Interviewer: The target is acyl-coenzyme A thioesterase THEM4 from Actinomycetes, with the sequence: MQARRSGEGVDAQHVFDKRHVGAPGIAHGGAVATVVDDLFGFLLYVVGELAVTRNLNVEYLAPVRLGVPYQCQAELAQRERRKLFMNARVKDQGGLVVVTARALFLTVDVAHFGDEGAATFDMLRRR

The starting nanobody, numbered sequentially along its chain, is: QVQLVESGGGSVQAGGSLRLSCAASGNIPYIKYMGWFRQGPGKEREGVASIRLNTGNTYYTDSVKGRFTISQDNAKNTIYLQMNSLKPEDTAMYFCAGVAFSSDDVLSPWSYDYWGRGTQVTVSS

Modelled complex:
Amino acid sequence: MQARRSGEGVDAQHVFDKRHVGAPGIAHGGAVATVVDDLFGFLLYVVGELAVTRNLNVEYLAPVRLGVPYQCQAELAQRERRKLFMNARVKDQGGLVVVTARALFLTVDVAHFGDEGAATFDMLRRR
Amino acid sequence: QVQLVESGGGSVQAGGSLRLSCAASGNIPYIKYMGWFRQGPGKEREGVASIRLNTGNTYYTDSVKGRFTISQDNAKNTIYLQMNSLKPEDTAMYFCAGVAFSSDDVLSPWSYDYWGRGTQVTVSS
């Protein structure tokens, strides 16, 4: 999945691989959730925050088909002190929303992970 | 999910004022925009005013600029529509709406996902 900055968030086009099958021709729900979580991770990078996931809620509104391109979007909804509230959605080529997701992230200081963790996180926050 | 409940509708003579309220509950921190929409008899639903909750930026349709003011009370998760200098053509069912994503047109009903049941505003000549 190649995500890019777009408007007030990030988006990516994604095609689910047959290796992620859940039912015949349909992507496994866990694979969909992984793509959404990866997109939130990129959004964290774009907004320049080091954070941990507090919760992730994914709603599956329609089947996600294998081999079909989907438009995935994520946006920061609100920042409330250390809380980052993020939304994502997955749309088919016709514009139908097939998945929605919400996540709460908590920002952390680099010192939270010690000196070795701080160096690792600085490397991950490429600018 | 998000629940939206409107109040403050009623009947008023032309030139009068009304203030609508919309109380929001549920997953409120995830909502980026809220707005007011209206639908007159035999007409399509149209945008009246919207507000971006995290910035306070406001948007108005031309026919209400200078007469209507949208505002928010963050502590109460409530938005308001102060309606002054009301005209008979303002008669409509007024709906509160909310959405979690940005769009090119925040006054389009198609940009909003969550809707209240509406409150009637009637302006008599």

Designer: All structures and binding effects here are computed predictions, not measurements.

Interviewer: Would S102R in the binder's CDR3 be expected to raise or lower binding?

Designer: Lower it sharply, most likely. The binder's Ser102 hydrogen-bonds to the target's Glu8 and Glu75, and its backbone also bonds to Glu75. Arginine might seem a natural partner for glutamates, but this candidate has no reliable predicted placement. The site may only have room for a short side chain.

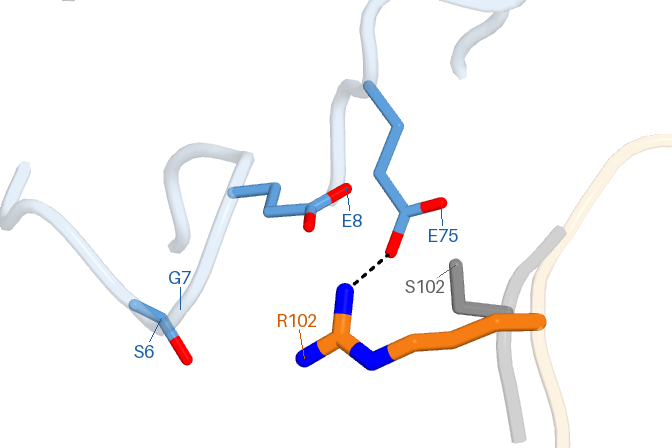
S102R near the target's Glu8 and Glu75, with the old side chain gray, the new one orange and target residues blue. The close-ups each come from a single predicted structure, whose polar contacts are dashed; the discussion ignores those that don't recur across predictions.

Interviewer: I'm tempted to drop P29R, in CDR1. Would I miss a better binder?

Designer: No, predicted binding declines. Like the proline, Arg29 lies against the target's Phe85, and it adds a salt bridge to Glu80. However, the binder's Tyr30 loses the target's Ala103 while picking up Ala77, and the binder's Lys32 loses Ala77. Proline's rigid ring may help hold its neighbors in position.

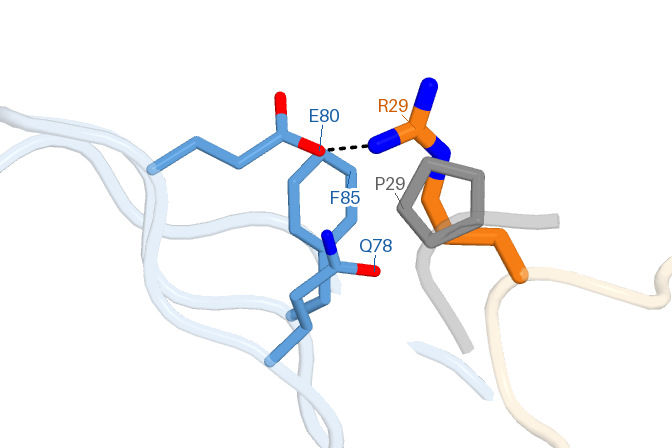
P29R beside the target's Gln78, Glu80 and Phe85.

Interviewer: Does K32F, also in CDR1, reduce binding?

Designer: Yes, the predicted loss is large. The binder's Lys32 forms salt bridges with the target's Glu8 and Glu75, hydrogen-bonds to the backbone of Leu76 and rests against Ala77. Phenylalanine can supply neither the charge nor the hydrogen bond, which plausibly explains why no dependable binding arrangement emerges.

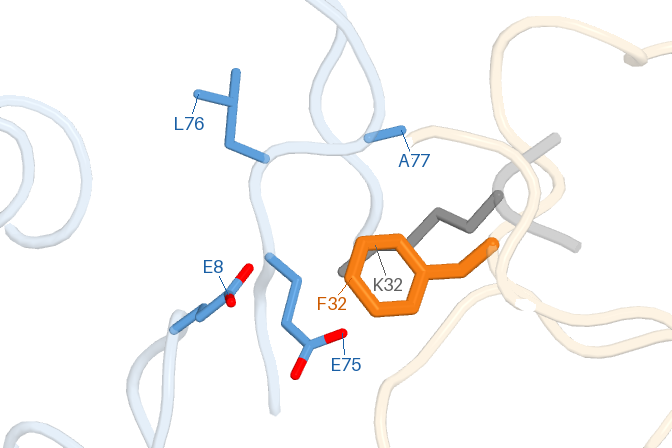
K32F with the target's Glu8, Glu75, Leu76 and Ala77.

Interviewer: Should K32R raise or lower binding, relative to the parent sequence?

Designer: Lower it, most likely. Arginine keeps the positive charge, yet the model cannot place this candidate with confidence. I infer that lysine's compact tip suits the space between the target's glutamates and Leu76 backbone better than arginine's broad, flat group.

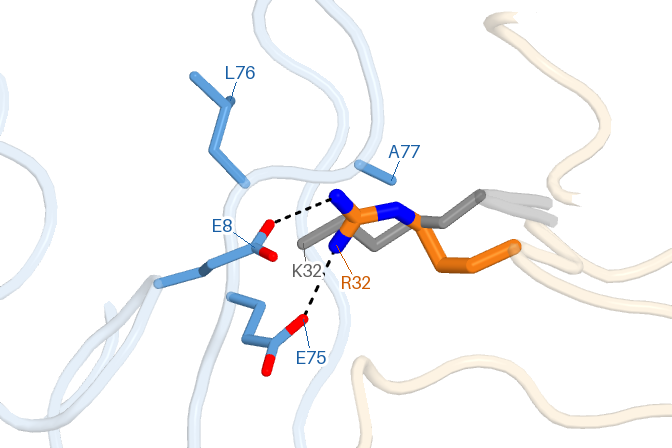
K32R among the target's Glu8, Glu75, Leu76 and Ala77.

Interviewer: Would skipping the CDR3 pair F101G and S102Q mean missing a better binder?

Designer: No, it is predicted to bind far more weakly. The binder's Phe101 covers the target's Gln73, Glu75, Asn87, Ala88 and Arg89. Glycine removes that ring, while glutamine lengthens the side chain that bonded to the target's glutamates. The resulting placement is uncertain, and either mutation, or both, could be responsible.

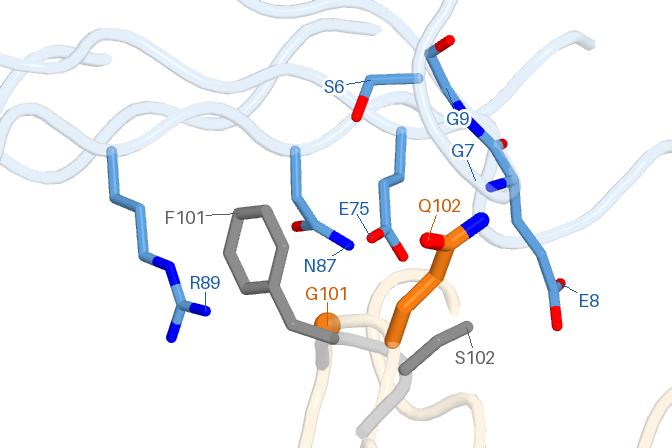
F101G and S102Q laid onto the parent's pose, near the target's Glu8, Glu75, Asn87 and Arg89.

Interviewer: Does Y30V in CDR1 weaken binding?

Designer: Yes, according to the prediction. The binder's Tyr30 spreads over the target's Phe85, Met86, Asn87, Arg102 and Ala103, and hydrogen-bonds to the Ala103 backbone. Valine keeps Phe85 and a backbone hydrogen bond to Asn87, but otherwise shifts to Ala77 and Gln78. The binder's Asn27 and Pro29 also lose their hold on the target's Arg102 and Phe85, respectively. Valine seems too small to span this surface.

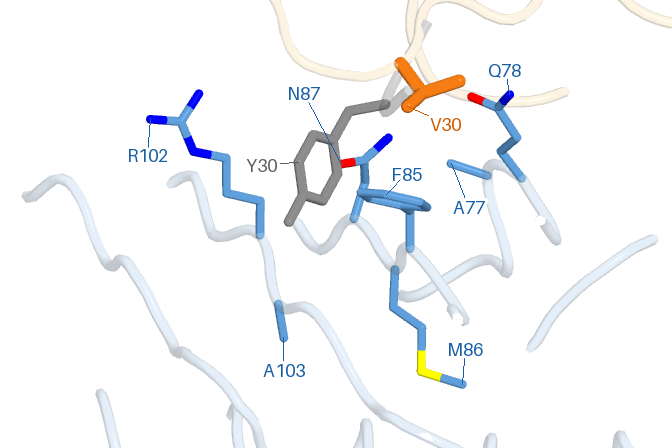
Y30V with target residues including Phe85, Asn87, Arg102 and Ala103.

Interviewer: Which way would Y30F be expected to move binding?

Designer: Up, most likely, so this becomes the parent sequence. Phe30 covers the same target residues as tyrosine and keeps its backbone bond to Asn87, giving up the hydrogen bond to Ala103. The binder's Pro29 gains a backbone hydrogen bond to the target's Gln78, though the binder's Lys32 loses contact with Ala77. The ring appears to be what matters, and removing the hydroxyl may let the loop settle better.

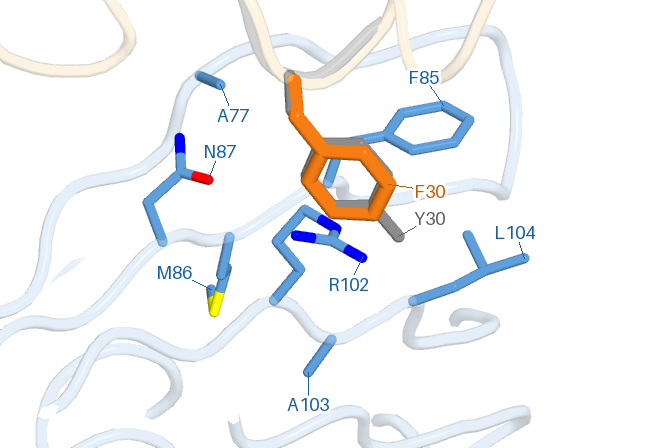
Y30F beside the target's Phe85, Met86, Asn87, Arg102 and Ala103.

Interviewer: If I leave out F101T, do I miss an improvement?

Designer: No, predicted binding falls steeply. With threonine replacing the binder's Phe101, the candidate has no well-defined position on the target. A short, polar side chain probably cannot cover the target's strands around Glu75, Asn87 and Arg89 as the ring does. This time the loss comes from position 101 alone.

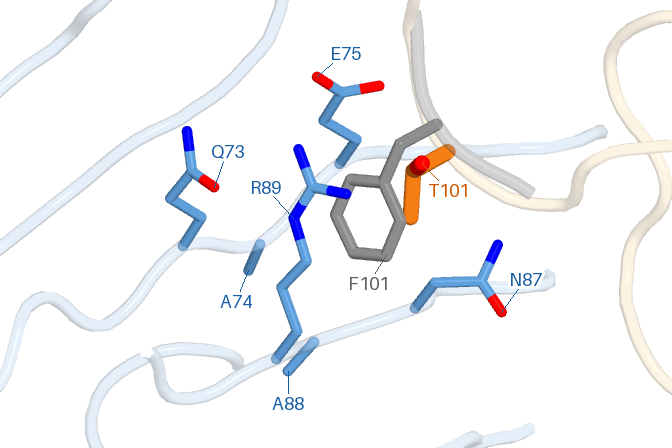
F101T laid onto the parent's pose, near the target's Gln73, Glu75, Asn87 and Arg89.

Interviewer: Does P29F reduce binding?

Designer: Yes, heavily, in the model. The binder's Pro29 touches the target's Phe85 and makes that backbone bond to Gln78. Phenylalanine could in principle stack with Phe85, but no trustworthy complex is predicted. As with arginine, a bulkier residue with a freer backbone may disturb the shape of CDR1.

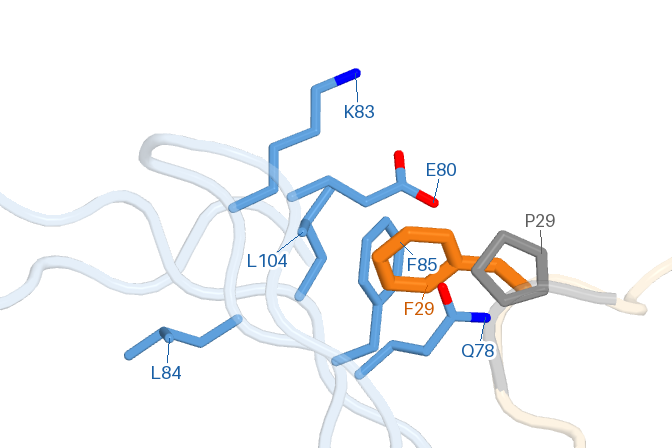
P29F laid onto the parent's pose, near the target's Gln78, Glu80 and Phe85.

Interviewer: Would you expect I28V, next door in CDR1, to raise or lower binding?

Designer: Raise it, most likely, and it joins Y30F in the parent sequence. The binder's Ile28 only grazes the target's Gln78, whereas Val28 hydrogen-bonds to it through the backbone. In CDR2, the binder's Asn54 now meets the target's Gln78 and bonds to the backbone of Arg79, and the binder's Lys32 regains Ala77. Since the new bond at position 28 uses the backbone, the smaller side chain probably helps indirectly, by letting the loop sit closer.

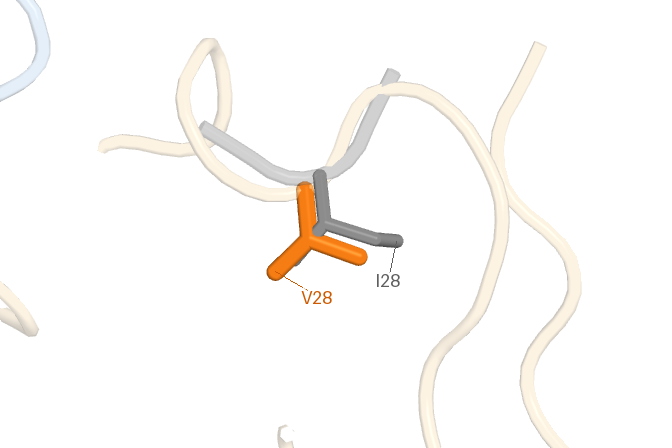
I28V, with no target residue near enough to be drawn.

Interviewer: I'm tempted to drop I31L with A100Y. Would that cost me a better binder?

Designer: No, the pair is predicted to bind less well. In CDR1, Leu31 keeps isoleucine's backbone hydrogen bond to the target's Gln78. In CDR3, Tyr100 keeps alanine's backbone bond to the target's Asn87 and adds contact with Asn87 and Arg102. The binder's Lys32 loses Ala77 again, but the contacts don't clearly explain the decline or show which mutation causes it.

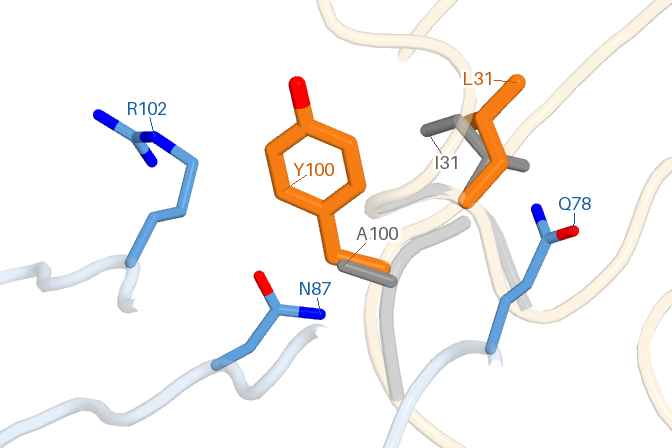
I31L and A100Y with the target's Gln78, Asn87 and Arg102.

Interviewer: Does K32Y lower binding?

Designer: Yes, the computed drop is large, and the binder's placement becomes unreliable. Tyrosine can donate a hydrogen bond, but it cannot replace the salt bridges from the binder's Lys32 to the target's Glu8 and Glu75. A bulky, neutral ring seems a poor match for this acidic spot, with or without a hydroxyl.

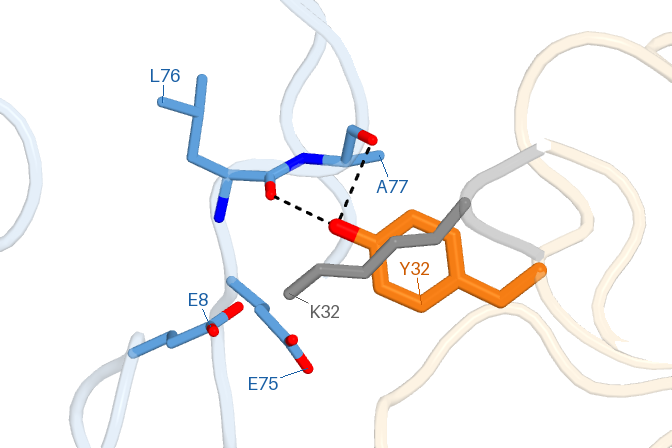
K32Y beside the target's Glu8, Glu75, Leu76 and Ala77.

Interviewer: Is N27Y in CDR1 likely to strengthen or weaken binding?

Designer: Weaken it greatly, the prediction says. In the parent sequence, Asn27 just brushes the target's Arg102. Tyr27 leans on that arginine and hydrogen-bonds to it, while the binder's Asn54 loses its bond to the target's Arg79 backbone. Those changes hardly account for so large a decline.

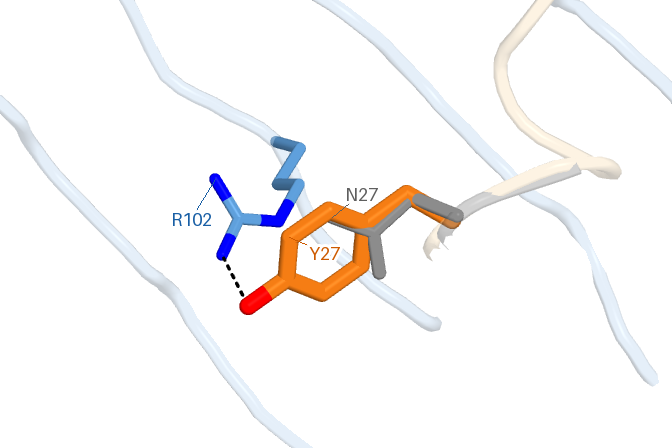
N27Y next to the target's Arg102.

Interviewer: Would passing over S102K mean missing a better binder?

Designer: No, expected binding is far weaker. The hydrogen bonds from the binder's Ser102 to the target's Glu8 and Glu75 give way to an unresolved arrangement. Lysine fares like arginine here, suggesting that a complementary charge cannot make up for too long a side chain. It might also repel the binder's Lys32, which engages the same glutamates.

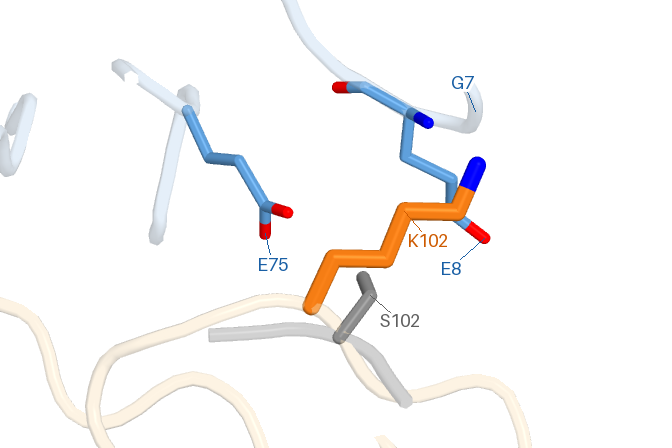
S102K laid onto the parent's pose, by the target's Gly7, Glu8 and Glu75.

Interviewer: Does combining K32R with R52H, in CDR2, reduce binding?

Designer: Yes, by a wide margin in the prediction. Here Arg32 does form salt bridges with the target's Glu8 and Glu75, but it lacks lysine's contacts with Leu76 and Ala77. His52 trades arginine's salt bridge with the target's Glu8 for a hydrogen bond, and the binder's Ser102 loses its own bond to Glu8. The polar network looks weakened, although K32R was already unfavorable in an earlier parent sequence, so histidine's share is unclear.

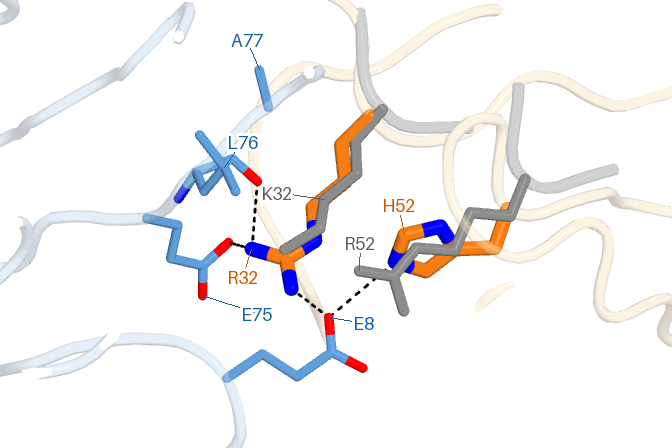
K32R and R52H with the target's Glu8, Glu75, Leu76 and Ala77.

Interviewer: Would I31V with S108A be expected to raise or lower binding?

Designer: Raise it, most likely, and both are carried forward. Val31 keeps the backbone hydrogen bond to the target's Gln78, while position 108 in CDR3 makes no lasting target contact as either serine or alanine. The binder's Ala100 recovers its snug contact with the target's Asn87. A subtle adjustment of the loops is plausible, but neither mutation can be credited alone.

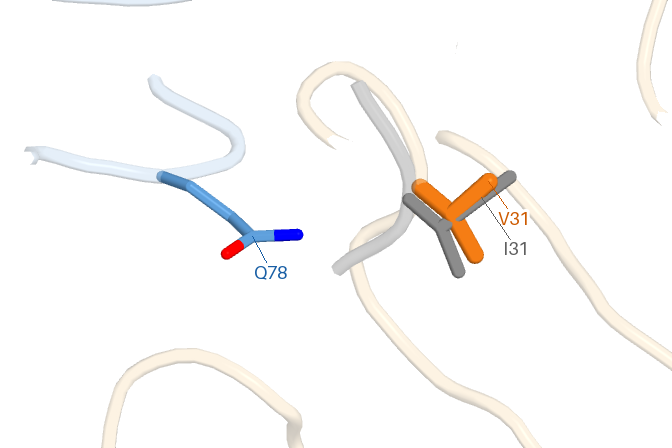
I31V beside the target's Gln78.

Interviewer: Which design comes out best overall?

Designer: The one carrying I28V, Y30F, I31V and S108A. It has a confidently modelled interface and is predicted to bind far better than the starting nanobody. Its sequence is: QVQLVESGGGSVQAGGSLRLSCAASGNVPFVKYMGWFRQGPGKEREGVASIRLNTGNTYYTDSVKGRFTISQDNAKNTIYLQMNSLKPEDTAMYFCAGVAFSSDDVLAPWSYDYWGRGTQVTVSS

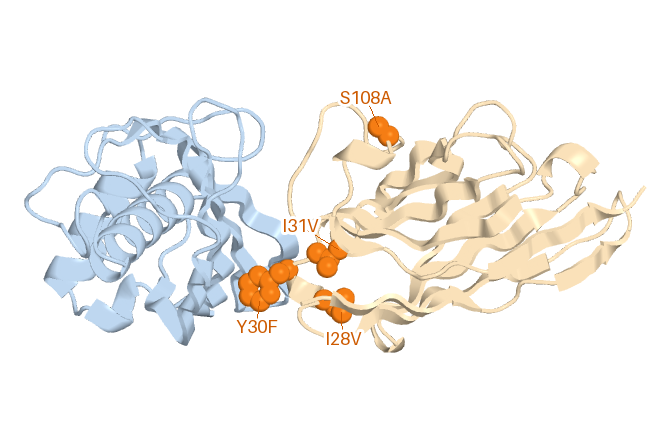
The whole final complex, with the target pale blue, the binder pale orange and the side chains that differ from the start as orange spheres.

Interviewer: So what does this target want from a binder?

Designer: The predictions favor aromatic rings lying across its strands: binder Phe30 over the target's Phe85, Met86, Asn87, Arg102 and Ala103, and binder Phe101 over Glu75, Asn87, Ala88 and Arg89. For the target's acidic Glu8 and Glu75, they favor lysine specifically at binder position 32 and a small hydrogen-bonding serine at 102, with the binder's Arg52 also pairing with Glu8.

They also favor a compact CDR1, where Val28, Pro29 and Val31 offer their backbone to the target's Gln78. The binder's Asn54 supports that edge at the target's Gln78 and Arg79, and the binder's Ala100 bonds to Asn87 through its backbone.

On the binder, the predictions argue against shrinking the rings at 30 and 101, replacing Pro29 or Lys32, and putting tyrosine at 27 or a long basic side chain at 102. Added bulk or charge can create new contacts here and still lower predicted binding.